Interviewer: The target is ClpS, the adaptor that hands certain proteins to the Clp protease, here from a Bacteroidota bacterium. Its site sets a mixed problem: Phe35, Val38, Val39, Tyr58 and Tyr62 offer greasy, largely aromatic surface, while Asp30, Asp31, Asp36 and Glu54 put negative charge close by. A binder has to cover the first without stranding the second. These are the two chains, each numbered sequentially from its first residue.

Target, ClpS: MNADYINNPKMDEASSKRGGLNKFLILHNDDFHTFDYVVDALVEVCNHDSAQAEQCAYIAHYKGKCDIKKGRFDKLNVMKQELLEKELIVTIE

Starting nanobody: QVQLQESGGGLVQPGGSLRLSCAASGRTDNIYSMSWFRQAPGKEREFVATALWSSGSTFYADSVQGRFTVSRDNAKNTVYLQMNSLKPEDTAVYYCAIDLTGLFSASYDYWGQGTQVTVSS

Predicted complex (target, then binder):
Amino acid sequence: MNADYINNPKMDEASSKRGGLNKFLILHNDDFHTFDYVVDALVEVCNHDSAQAEQCAYIAHYKGKCDIKKGRFDKLNVMKQELLEKELIVTIE
Amino acid sequence: QVQLQESGGGLVQPGGSLRLSCAASGRTDNIYSMSWFRQAPGKEREFVATALWSSGSTFYADSVQGRFTVSRDNAKNTVYLQMNSLKPEDTAVYYCAIDLTGLFSASYDYWGQGTQVTVSS
């Protein structure tokens, strides 16, 4: 464990510059939309099927939030901006 | 304007099964979903399961996934909860709730009186 970390500064720099760490696009509950609106938005923007979108919406409803997509930041940020235009509450974490 | 009547509770041994029913009456022409909640003594009421009225899709709390099955009969405005592999921690009053709005942050508009489920040797 420790010896490898100490003796490889190039490896450490390359590791710290690993772009594209997997992030999560998170849908948060809100007071303004219907379930059907939220489900339709997830189908359209995140390419979920209807059952997957319903599951995500209900998890967000009952638990306050749901991870709806995993991926690299730049791909998730496109989806995030589209969902924000639909006035959904979304974050990348 | 909506009345909910639960039935089917009782005393059962661990590993046993019970089937709960909840019939909705009154102004029920726009049911979005019906749900089951439970409350054990000294604990907060917790979500158990939901059935969506139009699609029949179902959702479960982690603690009951794989053991409980929620279903609905649209013609009778009735939701069911089949409870299998019952454990002592399932002991609670089980409440039926109805969502007539379909709002994402749904507040349950009407609740039943509850039915007791007791799981003990």

How does the starting nanobody approach that surface?

Designer: Mostly through its third loop, CDR3. The binder's Phe104 sits among target residues Leu27, Phe35, Val38, Ala57, Ala60 and His61, and Gly102 pairs backbone to backbone with target Phe35. From CDR2, the binder's Phe59 covers target Glu54, Gln55 and Tyr58. From CDR1, Tyr32 reaches target Phe35 and Asp36. One caution covers everything here: structures and outcomes alike are computed, and no experiment stands behind them.

Interviewer: The first edit is A106L, in CDR3. What does a larger greasy side chain do there?

Designer: The design is predicted to bind worse, so the parent sequence stays as it is. Ala106 only grazes target His61. With Leu106 the model settles on no reliable placement, so there are no new contacts to read. The extra bulk may not fit beside the target.

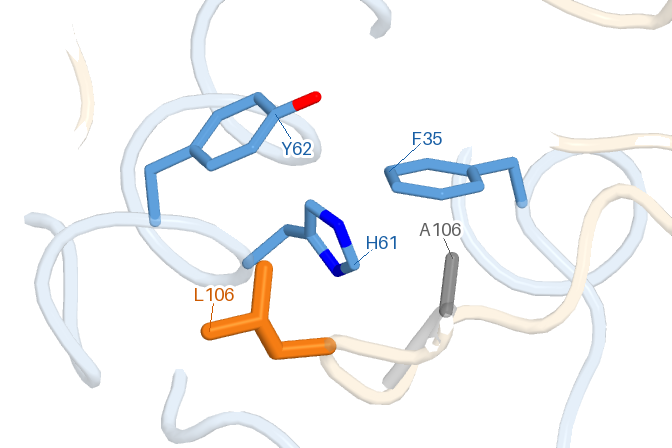
Close-up of A106L, with the old side chain in gray, the new one in orange and target residues Phe35, His61 and Tyr62 in blue. Here and below, any dashes link polar atoms that lie close in one sampled model; only those that persist from model to model count as bonds in the text.

Interviewer: Next is S55R, in CDR2, where serine lightly touches target Glu54.

Designer: The modelled interface improves, and S55R is carried forward. Arg55 forms salt bridges with target Asp36 and Glu54, a natural match of positive with negative charge. The surroundings shift too: the binder's Phe47 now packs against target Tyr58, and Thr50 trades a hydrogen bond with Tyr62 for one with Tyr58. Ser35 loses its bond to Tyr62, and Leu52 its packing on Tyr58.

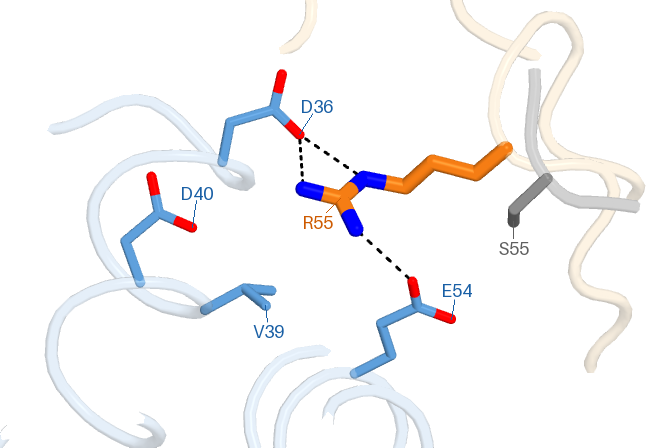
Close-up of S55R beside target residues Asp36, Val39, Asp40 and Glu54.

Interviewer: Then three edits together: F59L/F104L/A106T. Two aromatics become leucine, and Ala106 becomes threonine.

Designer: Predicted affinity drops sharply, and the parent sequence is kept. Phe59 had covered target Glu54, Gln55 and Tyr58, and Phe104 had filled the pocket around Val38, Ala57 and His61. The model finds no dependable pose for the triple change. Losing two aromatic rings is a plausible cause, but the edits can't be separated here.

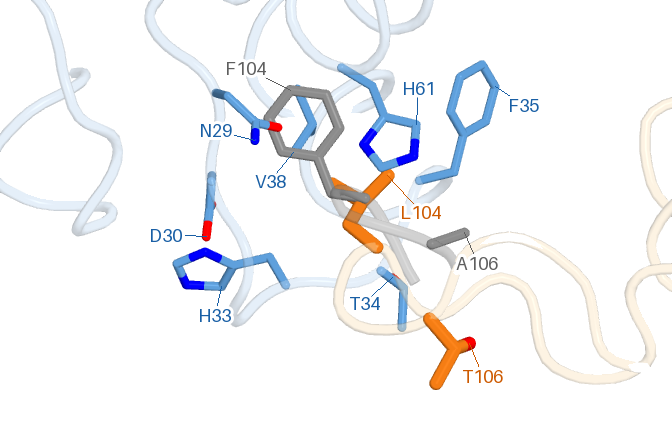
Close-up of F104L and A106T near target residues Asn29, Asp30, His33, Thr34, Phe35, Val38 and His61.

Interviewer: F59L returns, this time as F59L/L103R, with Phe104 left alone.

Designer: This design is more likely to bind, by the model, and both edits join the parent sequence. Leu59 still packs on target Glu54 and Tyr58 but gives up Gln55. Arg103 touches target His33, Thr34, Phe35 and His61 as lightly as leucine did. The gains appear elsewhere: the binder's Leu52 and Arg55 now pack on target Phe35, and Arg55 also reaches Val39. Neither edit can claim the credit alone, though F59L is evidently tolerable in this setting.

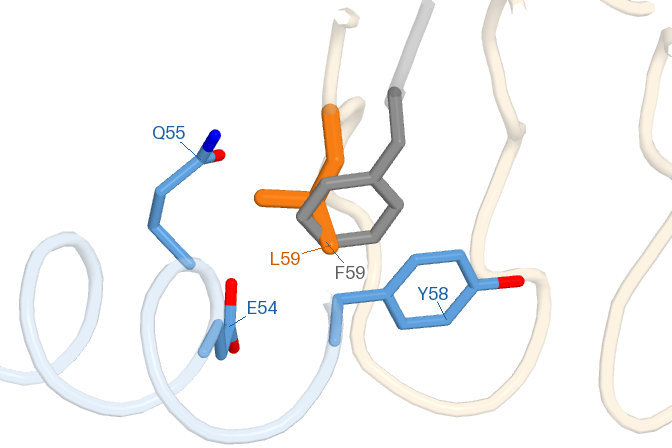
Close-up of F59L beside target residues Glu54, Gln55 and Tyr58.

Interviewer: Now Y32H/S35W/G102W, which touches CDR1 and CDR3 at once.

Designer: The modelled interface deteriorates badly, and none of the three is kept. In the parent sequence, Tyr32 packs on target Phe35 and hydrogen-bonds to Asp36, Ser35 bonds to target Tyr58, and Gly102 pairs with the backbone of target Phe35. No trustworthy arrangement replaces these. Two tryptophans in place of very small residues probably cause crowding, though no single edit can be blamed.

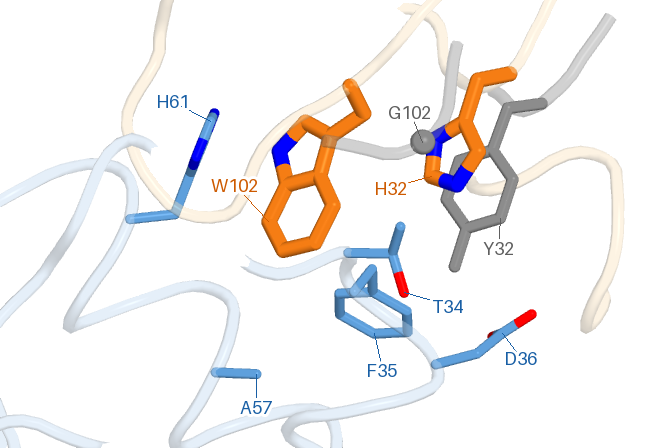
Close-up of G102W and Y32H near target residues Thr34, Phe35, Asp36, Ala57 and His61.

Interviewer: T50R/G102N/F104M puts a charge in CDR2, a side chain on Gly102 and a flexible methionine at 104.

Designer: It is much less likely to bind, by the model, and the parent sequence stands. Thr50 had packed on target Tyr58, Gly102 had paired with Phe35, and Phe104 had filled its pocket while its backbone bonded to His33 and His61. The model offers no firm pose to compare. Methionine is greasy but lacks a ring, which may matter; the other two edits could be equally responsible.

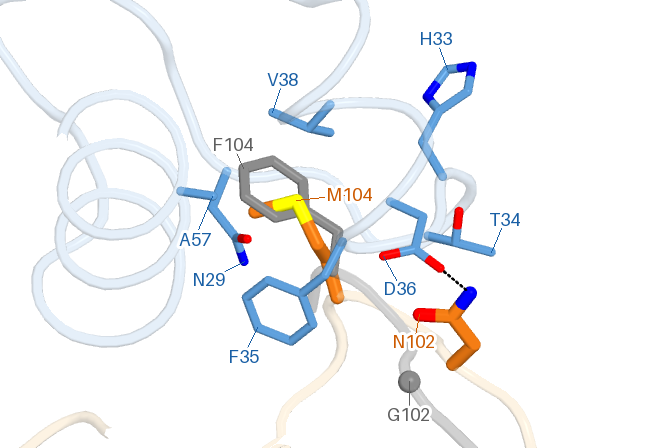
Close-up of F104M and G102N near target residues Asn29, His33, Thr34, Phe35, Asp36, Val38 and Ala57.

Interviewer: S105D/Y108V stays within CDR3: an acid for a serine, and a small greasy residue for a tyrosine.

Designer: Predicted affinity is far lower, so neither edit is adopted. Ser105 lies against target Asp31, and its backbone bonds to Asp30 and His61. Tyr108 hydrogen-bonds to target Tyr58 and His61. The new design has no settled pose. An added negative charge beside two aspartates should be unfavorable, and valine cannot make tyrosine's side-chain hydrogen bonds.

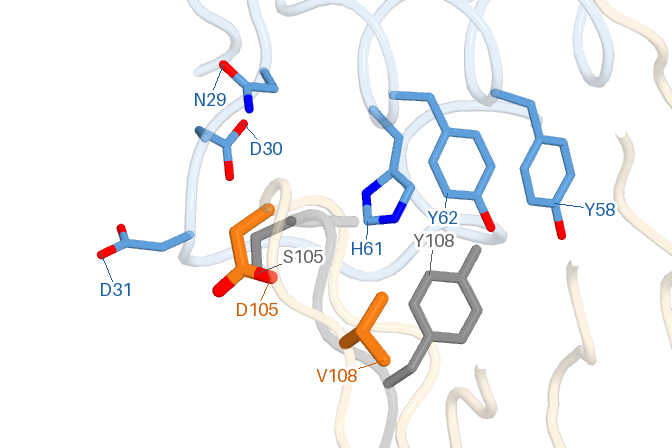
Close-up of S105D and Y108V near target residues Asn29, Asp30, Asp31, Tyr58, His61 and Tyr62.

Interviewer: G102Y/S107T tries an aromatic at 102 and one extra methyl group at 107.

Designer: The design is predicted to bind much worse and is set aside. Gly102 contributes its backbone pairing with target Phe35, while Ser107 merely brushes His61. Neither contact can be traced in the new model, which lacks a reliable pose. The large ring at 102 is the likelier source of trouble, but that is an inference from size alone.

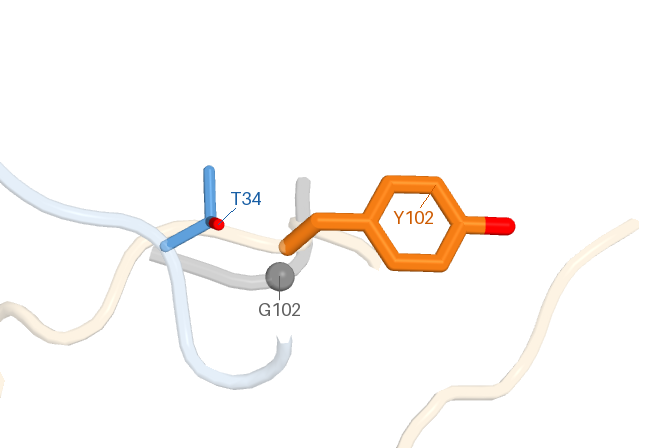
Close-up of G102Y beside target residue Thr34.

Interviewer: R55S/R103S replaces both introduced arginines with serine.

Designer: The modelled interface worsens greatly, and both arginines remain. Arg55 holds salt bridges with target Asp36 and Glu54 and packs on Phe35 and Val39; Arg103 makes only light contacts. After the change, no pose is dependable. Serine cannot supply the positive charge that those acids face, which probably counts for much of the loss, although the edits came as a pair.

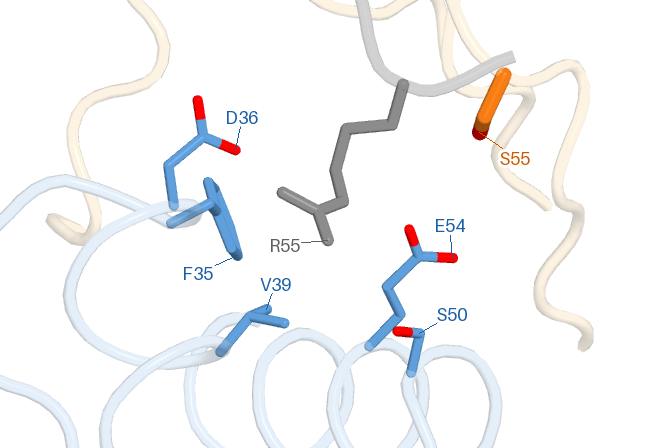
Close-up of R55S near target residues Phe35, Asp36, Val39, Ser50 and Glu54.

Interviewer: With R55L/F104Y, position 55 becomes greasy and position 104 keeps its ring but gains a hydroxyl.

Designer: Predicted affinity decreases steeply, and the parent sequence is unchanged. Leucine could in principle still pack on target Phe35 and Val39, but it cannot form salt bridges with Asp36 and Glu54. Tyr104 would carry a polar group into a largely greasy pocket. Again the model gives no confident arrangement, so how much each edit costs stays open.

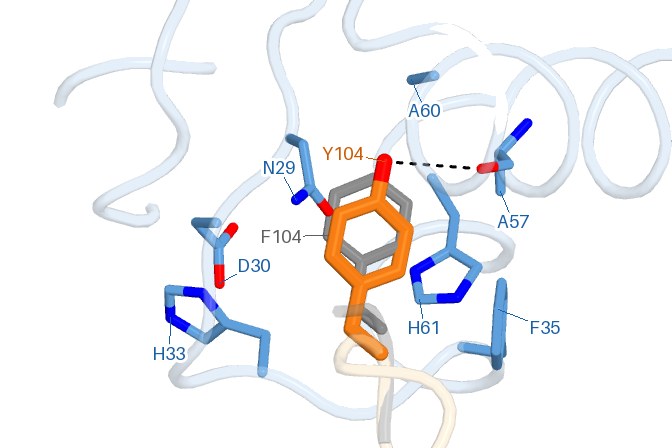
Close-up of F104Y near target residues Asn29, Asp30, His33, Phe35, Ala57, Ala60 and His61.

Interviewer: F104V comes alone, so position 104 can be judged by itself.

Designer: It is far less likely to bind, by the model, and Phe104 stays. The parent's phenylalanine packs on target residues from Leu27 through Val38 to His61. Valine is greasy too, yet the model cannot place the design reliably. The likely lesson is that greasiness isn't enough: the smaller side chain, without a ring, leaves too much of the pocket unfilled.

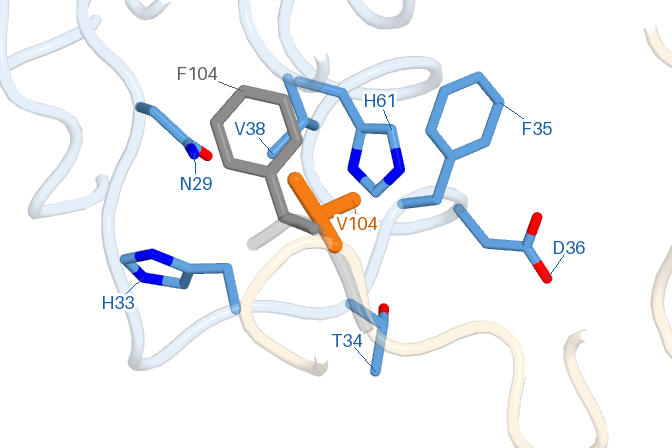
Close-up of F104V, laid onto the parent sequence's pose, near target residues Asn29, His33, Thr34, Phe35, Asp36, Val38 and His61.

Interviewer: Y32W is another single edit, this time in CDR1.

Designer: This one is predicted to bind worse, and Tyr32 is retained. Trp32 still packs on target Phe35 but loses both the packing and the hydrogen bond to Asp36. Nearby, Leu59 lets go of target Glu54 and Phe104 of Phe35, while Ala106 gains a backbone pairing with His61. Tryptophan's size may be what disturbs the fit.

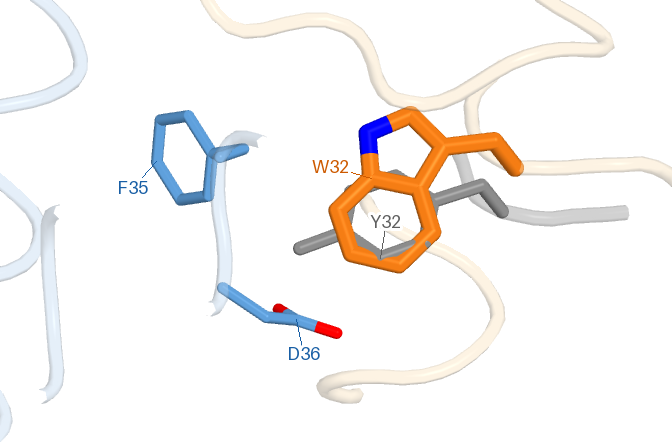
Close-up of Y32W beside target residues Phe35 and Asp36.

Interviewer: Y32F/L59F removes the hydroxyl at 32 and restores the original phenylalanine at 59.

Designer: Predicted affinity is higher, and both edits enter the parent sequence. Phe32 keeps its packing on target Phe35 but, like Trp32, gives up Asp36. Phe59 regains Gln55 alongside Glu54 and Tyr58. Ala106 pairs with the backbone of His61, while Phe104 loses Phe35 and Tyr108 its bond to Tyr58. So the Asp36 bond from position 32 looks dispensable here, perhaps because the broader ring at 59 compensates.

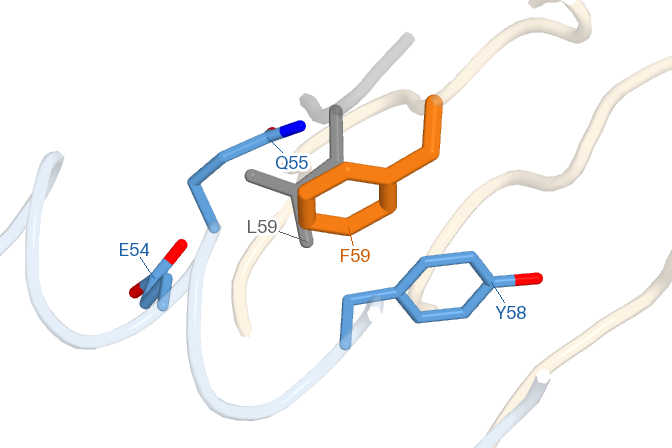
Close-up of L59F beside target residues Glu54, Gln55 and Tyr58.

Interviewer: S35N/T50S/S107R combines three polar edits, one in each CDR.

Designer: The modelled interface gets better, and all three are carried forward. Asn35 only skims target Tyr58. Ser50 keeps threonine's packing on Tyr58 and adds a hydrogen bond to it. Arg107, where serine had no steady contact, forms a salt bridge with target Asp31. That charge pairing is the clearest new contact, but the shares can't be divided.

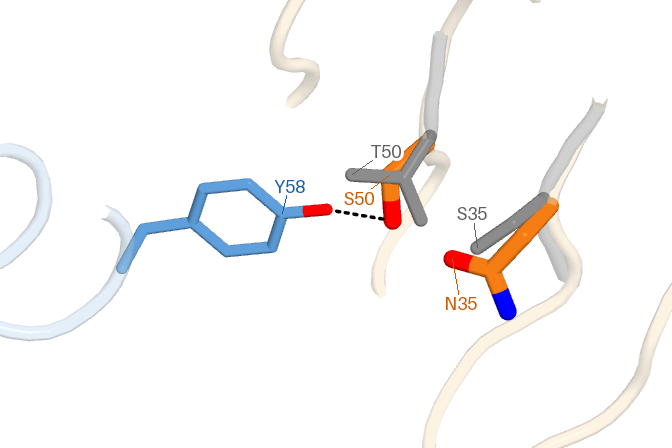
Close-up of T50S and S35N beside target residue Tyr58.

Interviewer: S57T/R103Q/F104S tests position 104 with a small polar residue, plus two milder swaps.

Designer: It is predicted to bind much worse, and the parent sequence holds. Ser57 had bonded to target Glu54, Arg103 to His61 through its backbone, and Phe104 had filled the pocket. No solid pose follows. Serine is too small and polar to replace a buried ring, which is the probable main fault, though the companions aren't cleared.

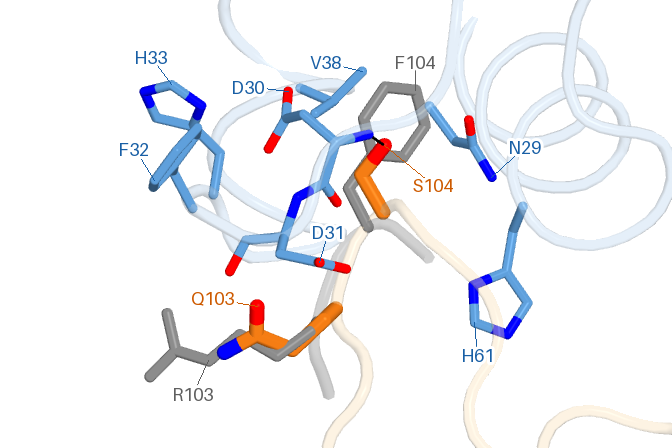
Close-up of F104S and R103Q near target residues Asn29, Asp30, Asp31, Phe32, His33, Val38 and His61.

Interviewer: R103H/F104I/Y108F is subtler, since isoleucine is greasy and phenylalanine resembles tyrosine.

Designer: Even so, predicted affinity falls heavily, and nothing is carried forward. Here there are contacts to read. Ile104 keeps its backbone bonds to His33 and His61 but loses packing on target Leu27 and Ala60, while gaining His33 and Phe35. His103 keeps its backbone bond to His61, and the binder's Asp99 adds another. Phe108 no longer packs on Tyr62. These modest losses don't fully explain so large a drop.

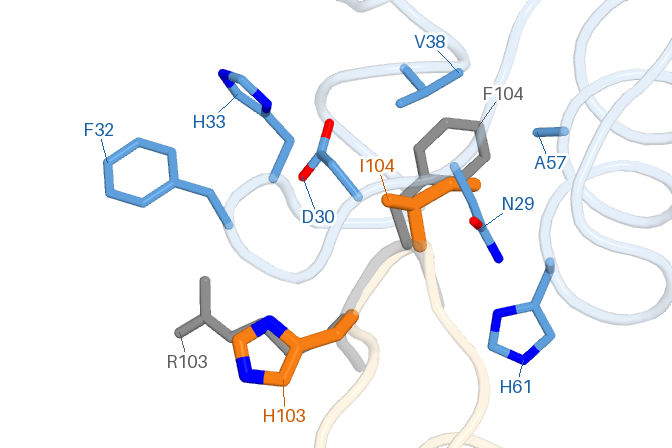
Close-up of F104I and R103H near target residues Asn29, Asp30, Phe32, His33, Val38, Ala57 and His61.

Interviewer: G102R/F104W places a long charged side chain at 102 and a bigger ring at 104.

Designer: The design is much less likely to bind, by the model, and the parent sequence remains. Gly102's pairing with target Phe35 and Phe104's packing both lack a reliable successor. Both newcomers are larger than what they replace, so crowding is a fair guess, with the blame undivided.

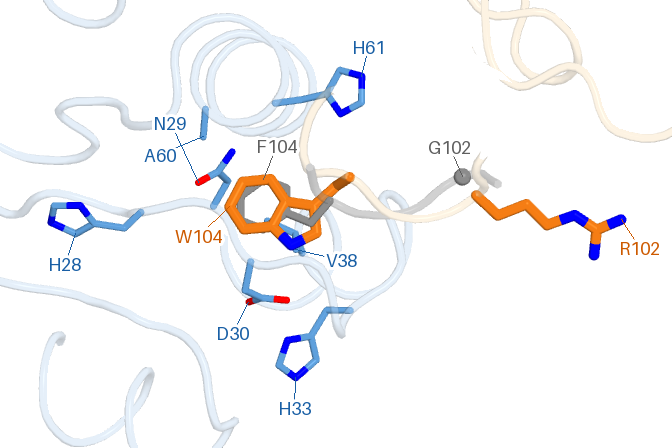
Close-up of F104W and G102R near target residues His28, Asn29, Asp30, His33, Val38, Ala60 and His61.

Interviewer: Which design ends up best overall?

Designer: The one from S35N/T50S/S107R. Against the starting nanobody it carries Y32F, S35N, T50S, S55R, L103R and S107R, with Phe59 back in place, and it is predicted to bind far better.

Best design: QVQLQESGGGLVQPGGSLRLSCAASGRTDNIFSMNWFRQAPGKEREFVASALWSRGSTFYADSVQGRFTVSRDNAKNTVYLQMNSLKPEDTAVYYCAIDLTGRFSARYDYWGQGTQVTVSS

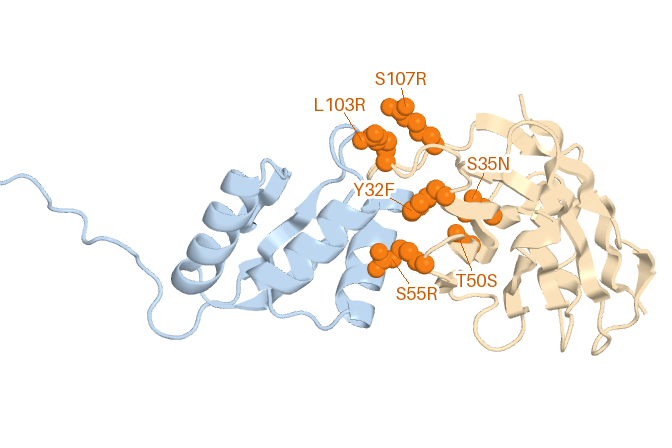
The whole final complex, with the target in pale blue, the binder in pale orange and the side chains that differ from the start as orange spheres.

Interviewer: What, then, does this target want from a binder?

Designer: The predictions favor phenylalanine at 104, in the pocket lined by target Leu27, Val38, Ala57, Ala60 and His61. Every replacement tried there fares far worse, though only valine was tested alone. They favor keeping Gly102 bare, since each larger residue there appears in a failing combination, never by itself. Arginine at 55 suits target Asp36 and Glu54: adding it alone helps, and both designs that remove it do badly, each with a second edit. Arginine at 107 plausibly does similar work at Asp31.

Around that core, position 59 wants a greasy side chain over Tyr58; leucine serves, and phenylalanine covers more. Position 32 wants a ring that packs on target Phe35, but tryptophan there scores worse. Small polar residues suit 50 and 35, near Tyr58. Tyr108 and Ser105 are best left alone, on evidence from combined edits only. What to avoid is bulk at 106, and probably at 102, along with negative charge facing the target's aspartates.